# Editing a nanobody against a Chloroflexota ribonuclease P protein

The target was the protein component of ribonuclease P from Chloroflexota, or possibly one domain of it. Ribonuclease P trims the 5′ leader from precursor tRNAs.

Target sequence: MLRPRANAAPRAASDQLEKLARKEDFERVRREGARWRGKYCVLNAARAPAQADEPHGLQTRVGYITTRAIGSAVKRNRARRLLQEAMRHLSDSIAPGWDIVLIAQPSIIAESARMQQVQDDLLWLLNKAHLIRTAPIAK

Starting nanobody: QVQLVESGGGLVRTGGSLRLSCAASGSSLSGLLTKWYRQAPGLQREWIATIISPDHADYASSVEGRFTGSRENEETVYLYLNNLEPEDTAVYYCEVFVVSQRRSYWGQGTQVTVSS

Modelled complex:
């Protein structure tokens, strides 16, 4: 019996972001992407690879980087969780077809950033990068 | 459904000031993208400001330093226009993007006329 892709059923029909996990993809986004700096993170974005025959190649993928400048493993895990949760809140509005890398800045921990502040920072960055999906406007 | 109404426009002399408002009904403006645009006769609509929070506001270079946006409550965003010039004459529009709906809403516009 064929097993379909075995990842858990979507938690909600609205969760459309996939994980960017391959080292080559992180390196490509760093090399080719455009960057925007926020208060709590840097957003780096590049167009997803043009793999026309891949069924899900148009999905936006998100990767997260926390460096030792953030602090201990506990602090780095908290920074990652804040960014992940904020992106989940925004996921329905993110344009498809992009590879996004979010790099936590030390301020996210040093200033004890709250979820709403991180979400506002990400919304700002997504807007600056033209990554907010909008409905067509009738002429 | 979100309805937006701009108001506060009018006739003012060069160097004068106005306060425009964008009032929403049917949704809170907290944590939303509110953008201001203007359109002079015969020209394309021009972005002039984006307002999310006190720490996240951005302005077009043509108005930076003269225009300031603020959100005083969950239903109204203001745009303060200072040191107005005849070139600022236009219809001013607010646009609100509602993230959860992935949809933008527009007001009908408010006219600003700056006389020399």
């Amino acid at each position: 019996m064929l097993r379909p892709r075995a990842n858990a059923a979507p938690r909600a029909a609205s969760d459309q972001l996939e994980k960017l996990a391959r080292k080559e993809d992180f390196e490509r986004v760093r090399r080719e992407g455009a960057r925007w700096r926020g208060k709590y993170c840097v957003l780096n974005a590049a167009r997803a690879p043009a793999q026309a025959d891949e069924p899900h190649g148009l999905q936006t993928r998100v990767g997260y980087i926390t460096t030792r400048a953030i602090g201990s493993a506990v602090k780095r895990n908290r920074a990652r969780r804040l960014l992940q949760e904020a992106m989940r809140h925004l996921s329905d509005s993110i344009a498809p077809g992009w590879d996004i890398v979010l790099i936590a800045q030390p301020s996210i921990i040093a200033e004890s950033a709250r979820m709403q502040q991180v979400q506002d920072d990400l919304l700002w960055l997504l807007n600056k990068a033209h990554l907010i999906r909008t409905a067509p406007i009738a002429k | 459904q979100v309805q937006l109404v701009e108001s506060g426009g009018g006739l003012v002399r060069t160097g004068g000031s106005l306060r425009l408002s964008c009032a929403a009904s049917g949704s809170s403006l907290s944590g939303l993208l509110t953008k201001w645009y203007r359109q002079a006769p015969g020209l394309q609509r021009e972005w002039i400001a984006t307002i999310i929070s006190p720490d996240h506001a951005d302005y077009a270079s043509s108005v930076e330093g003269r225009f300031t946006g603020s959100r005083e409550n969950e239903e109204t965003v203001y745009l303060y226009l200072n040191n107005l010039e005849p070139e600022d004459t236009a219809v001013y529009y607010c646009e609100v993007f509602v993230v959860s709906q992935r949809r933008s809403y527009w007001g009908q516009g408010t006219q600003v006329t700056v006389s020399s």

The site was mostly helical. One stretch of the target presented L90, D92 and S93, another ran from Q116 to K128, and loops added K39, I132 and R133. Numbering is sequential along each chain and follows no antibody scheme.

All structures and binding effects here were model predictions, not experimental findings. Each design was compared with the template, meaning the best design up to that point. Every edit was to the binder.

## Design 1: R102Q

The R102Q change was predicted to be neutral for binding and was not kept. In CDR3, R102 had rested on target D92 and S93 and hydrogen-bonded to the D92 backbone, close to the like charge of R133. Glutamine only grazed target R133 through P136. The pose shifted, and binder F97 and V99 lost packing, which may have offset any relief from repulsion.

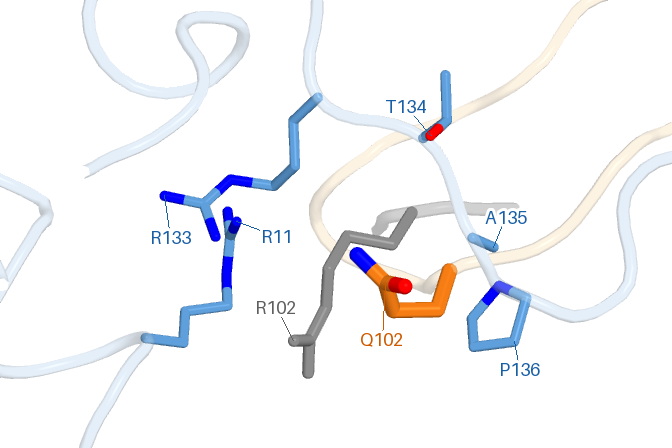
R102Q near target R11 and R133 through P136, with the old binder laid onto the new pose (old side chain gray, new orange, target blue). Each close-up shows one of several predicted models, with close polar atoms joined by dashes; some don't hold up in repeat predictions, and the text doesn't count them.

## Design 2: L33S

With L33S, the template remained the better predicted binder. L33, in CDR1, had packed against target L123 and N127, and the serine variant could not be docked with confidence. A small polar side chain probably left that surface poorly covered.

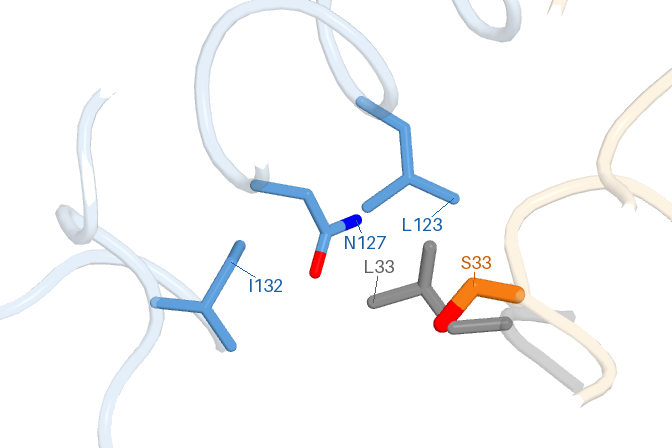
L33S with target L123, N127 and I132.

## Design 3: D58W

In silico, D58W lowered affinity. D58, in CDR2, had leaned on target W124 and formed a salt bridge with K128. Tryptophan gave no reliable pose, plausibly because it added bulk while removing the lysine's charge partner.

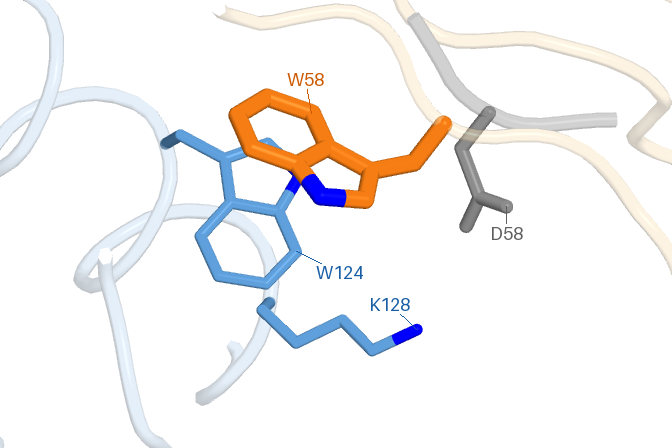
D58W with target W124 and K128.

## Design 4: K35N and I52T

I judged K35N with I52T a predicted loser for binding. K35, in CDR1, had hydrogen-bonded to target N127, while I52, in CDR2, had covered D120, L123 and W124. The modelled placement became uncertain. Shorter reach at 35 or less hydrophobic surface at 52 could have been responsible.

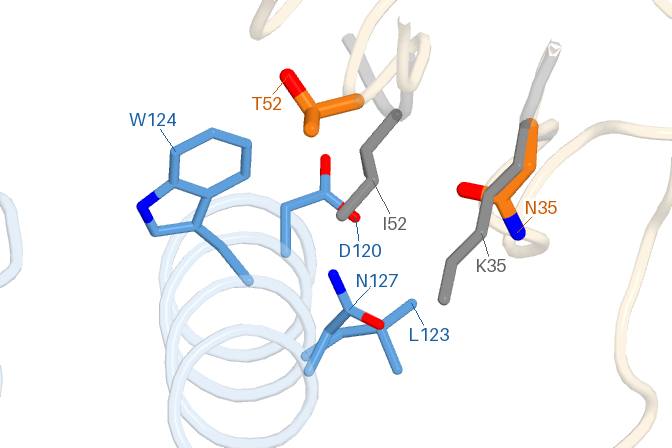
K35N and I52T, laid onto the earlier pose, with target D120, L123, W124 and N127.

## Design 5: K35Q

The computed effect of K35Q on affinity was detrimental. Glutamine can donate a hydrogen bond, as lysine had to target N127, yet no dependable complex emerged. Lysine's length or charge seemed to matter.

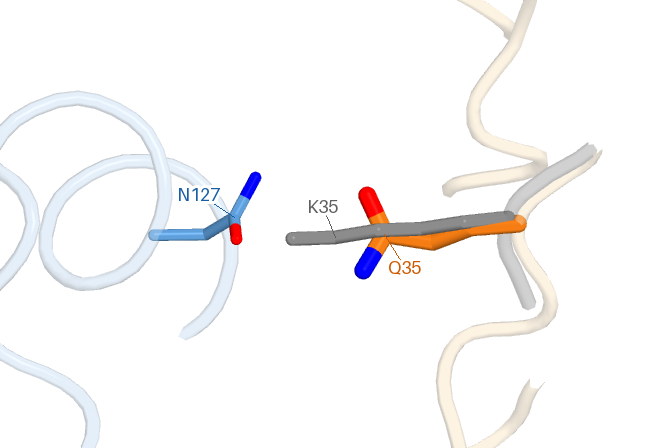
K35Q, laid onto the earlier pose, with target N127.

## Design 6: I52W

I52W loosened the binder's predicted hold and left its position unresolved. Isoleucine had sat against target D120, L123 and W124, where a rigid indole was probably too large.

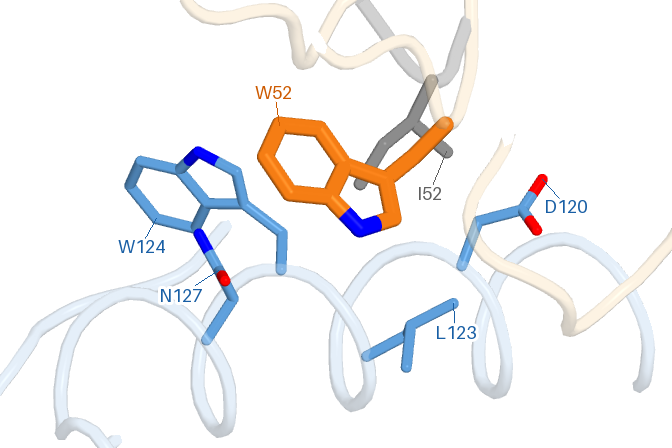
I52W with target D120, L123, W124 and N127.

## Design 7: L33S and S100Y

Together, L33S and S100Y were predicted to hurt binding. L33 had lain against target L123 and N127, whereas S100, in CDR3, had made no steady contact. The pair gave no trustworthy pose. L33S alone had done the same, so little could be learned about the tyrosine.

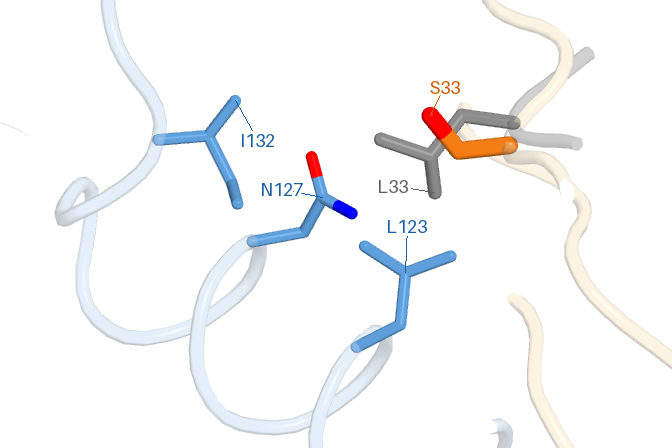
L33S with target L123, N127 and I132.

## Design 8: G31A and L33Y

The template outperformed G31A with L33Y in the model. G31, in CDR1, had only brushed target D120 and L123, beside the L33 contact with L123 and N127. Both edits added volume, and the docking became uncertain, perhaps through crowding.

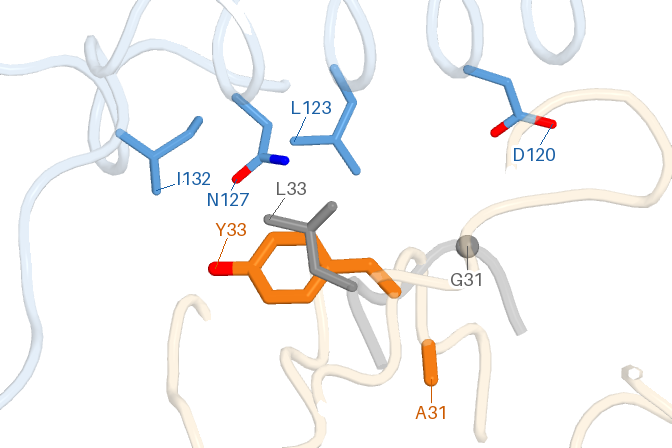
G31A and L33Y with target D120, L123, N127 and I132.

## Design 9: L33Y

L33Y alone lowered computed affinity, again without a credible pose. Since serine had also fared worse, the surface at target L123 and N127 appeared to favor a medium-sized aliphatic group.

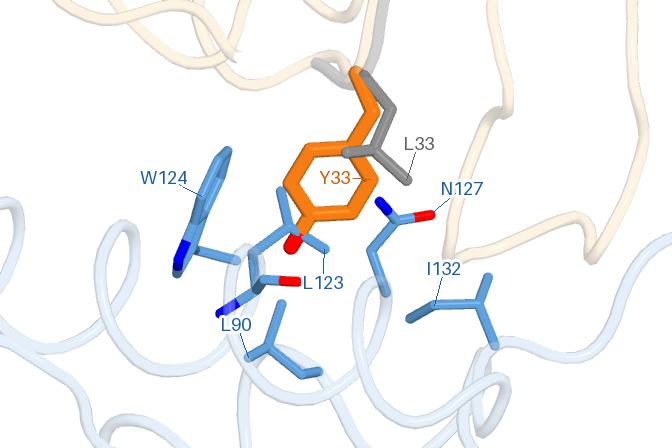
L33Y, laid onto the earlier pose, with target L90, L123, W124, N127 and I132.

## Design 10: I52R

I rated I52R a loser for predicted binding. Although target D120 offered a possible charge partner, no convincing arrangement was found. Arginine was probably too long and polar to replace isoleucine against L123 and W124.

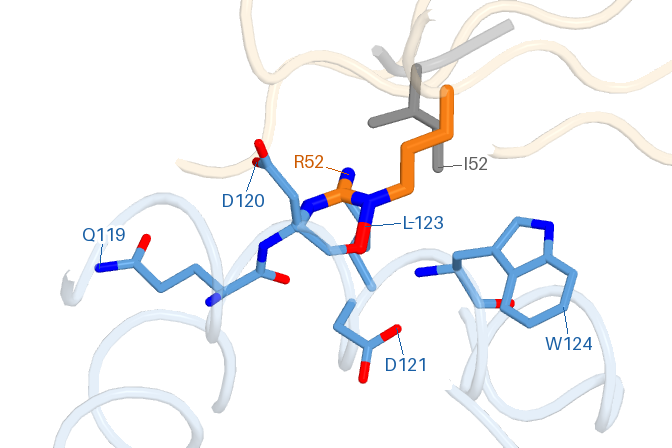
I52R with target Q119, D120, D121, L123 and W124.

## Design 11: S53V and D58R

The expected effect of S53V with D58R on affinity was unfavorable. S53, in CDR2, had just skimmed target D120, while D58 had met W124 and paired with K128. The variant could not be placed reliably. Repulsion between arginine and K128 was a likely cause, though the edits were not separated.

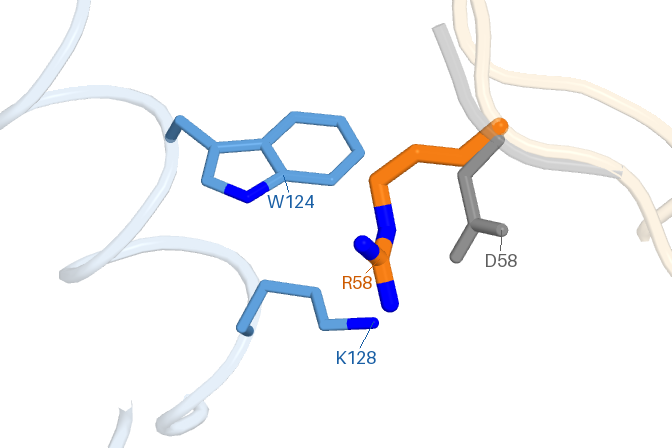
D58R, laid onto the earlier pose, with target W124 and K128.

## Design 12: D58Y

D58Y weakened the modelled grip, leaving the pose in doubt. A ring might have packed on target W124, but it could not replace the salt bridge to K128. Every replacement at 58 had removed the negative charge, which suggested that the charge mattered.

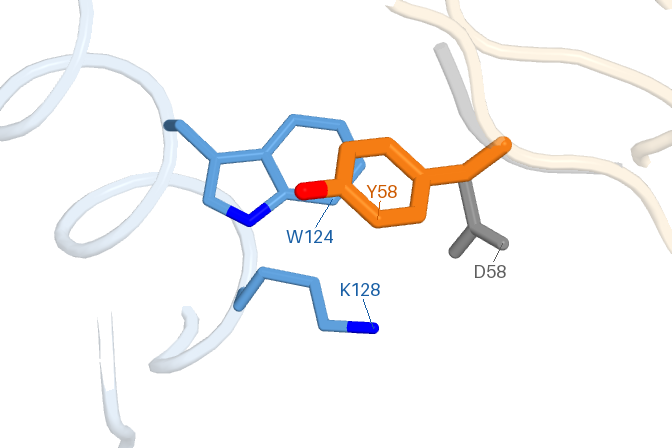
D58Y, laid onto the earlier pose, with target W124 and K128.

## Design 13: F97Y

F97Y was predicted to help binding and became the template. In CDR3, F97 had packed on target S93 and I132. Tyrosine kept that packing and added hydrogen bonds to S93 and the R133 backbone. Its hydroxyl apparently found polar partners that phenylalanine could not use.

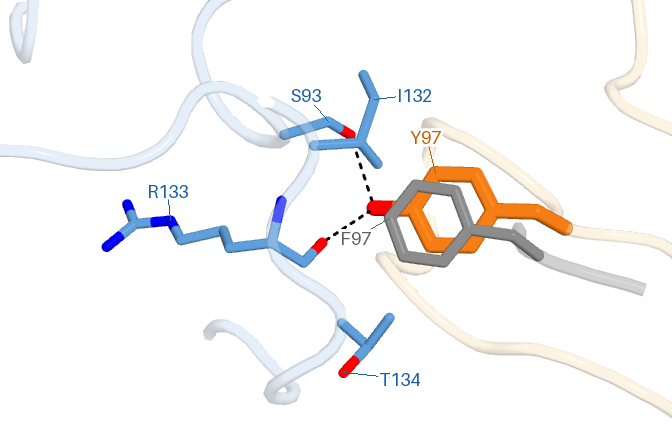
F97Y with target S93, I132, R133 and T134.

## Design 14: Y97R

Y97R left the new template the better binder by prediction. Arginine lost the tyrosine's packing and hydrogen bonds, making only glancing contact with target I132 and R133. Binder V99 also came away from target L90. A flexible cation seemed a poor substitute for a ring, especially beside R133.

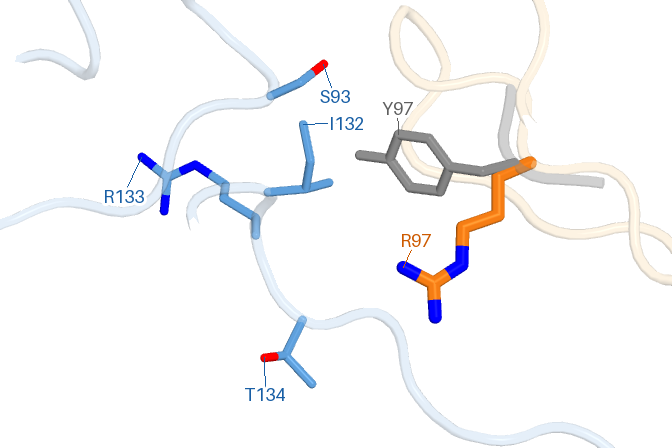
Y97R with target S93, I132, R133 and T134.

## Design 15: I52L

In silico, I52L raised affinity by a large margin, and it was carried forward. Leucine touched the same target residues as isoleucine: D120, L123 and W124. The new contacts arose nearby, where binder L33 and T50 now packed on W124. Moving the side chain's branch point may have let the whole patch settle around that ring.

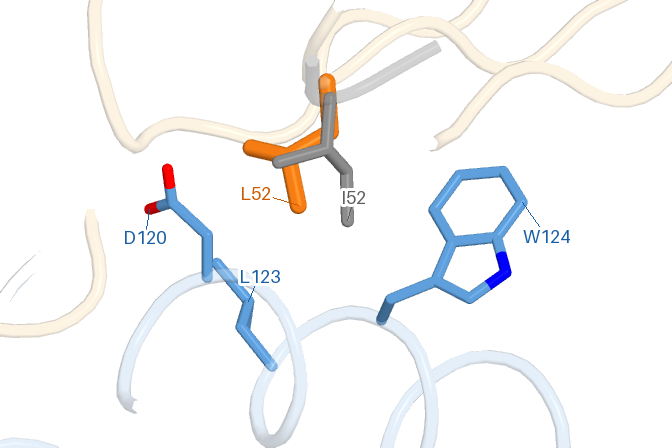
I52L with target D120, L123 and W124.

## Design 16: V99L and R102A

I counted V99L with R102A a predicted winner for binding, and both edits entered the template. In CDR3, V99 had packed on target L90, S93 and L123, and leucine retained L90 and L123. R102 had formed a salt bridge with target D15 and packed and hydrogen-bonded at D92, still close to R133. Alanine only grazed D92 and S93. Lost contacts did not explain a gain, though removing the repulsion might have.

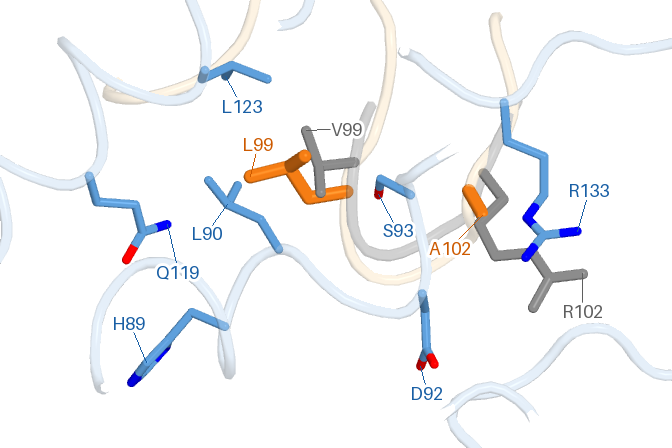
V99L and R102A with target H89, L90, D92, S93, Q119, L123 and R133.

## Design 17: L33W and D55Y

The computed effect of L33W with D55Y on affinity was strongly detrimental. Tryptophan kept leucine's contacts with target L123 and N127 but lost W124. In CDR2, the D55 salt bridge to target K39 gave way to simple packing.

The pose shifted. Binder S53 gained packing on target D120, but K35 lost its hydrogen bond to N127, and Y97 no longer packed on S93 or I132. Bulk at 33, lost charge at 55, or both could have been responsible.

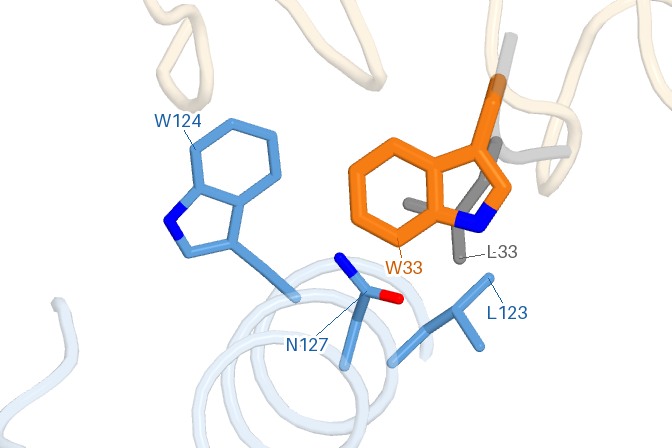
L33W with target L123, W124 and N127.

## Design 18: L99V

Reverting with L99V left the predicted hold neither tighter nor looser, so the template kept leucine. Both residues packed on target L90 and L123. With valine, the backbone at 99 and binder Y97 each hydrogen-bonded to target S93, without a net benefit. This design retained A102, which pointed to R102A as the main source of the gain in design 16.

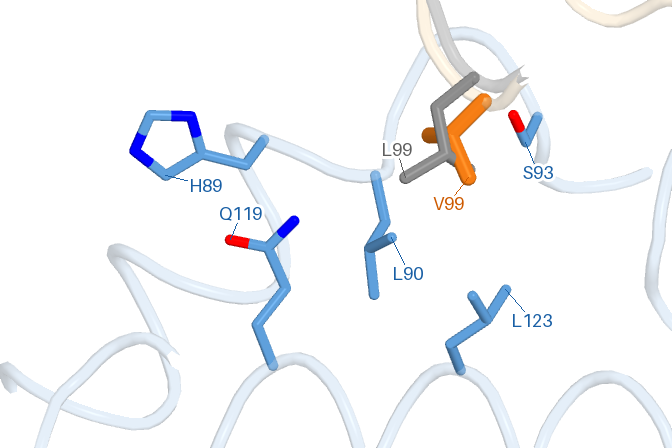
L99V with target H89, L90, S93, Q119 and L123.

## The best design and what the target favored

Design 16 was the best overall, carrying I52L, F97Y, V99L and R102A. It had a confidently modelled interface and was predicted to bind far better than the starting nanobody.

Final sequence: QVQLVESGGGLVRTGGSLRLSCAASGSSLSGLLTKWYRQAPGLQREWIATILSPDHADYASSVEGRFTGSRENEETVYLYLNNLEPEDTAVYYCEVYVLSQARSYWGQGTQVTVSS

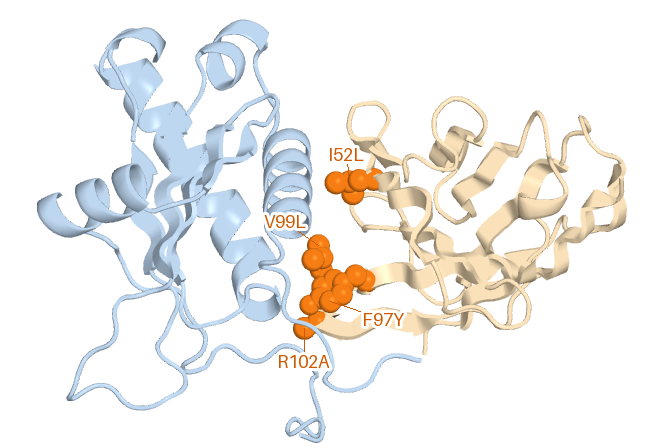
The final complex, with the target pale blue, the binder pale orange and side chains that differ from the start as orange spheres.

The predictions favored medium-sized aliphatic side chains around target L123 and W124, with leucine at binder 33 and especially at 52, supported by T50. Either leucine or valine at 99 served against target L90 and L123. Tyrosine was preferred at 97, packing on target S93 and I132 while hydrogen-bonding to the R133 backbone.

Around that core, they favored keeping binder K35 for target N127 and D58 for K128. Binder D55 paired with target K39 but was never changed alone, and H56, which packed on W124 and hydrogen-bonded to D121, was never edited. Alanine appeared to suit position 102. Glutamine had brought no gain there on the starting template, so removing the charge may not have been enough in itself.

The edits to avoid, by these predictions, were aromatic rings at 33, 52 or 58, serine at 33, glutamine at 35, and arginine at 52 or 97. The models favored small adjustments of shape and hydrogen bonding that left the salt bridges to target K39 and K128 intact.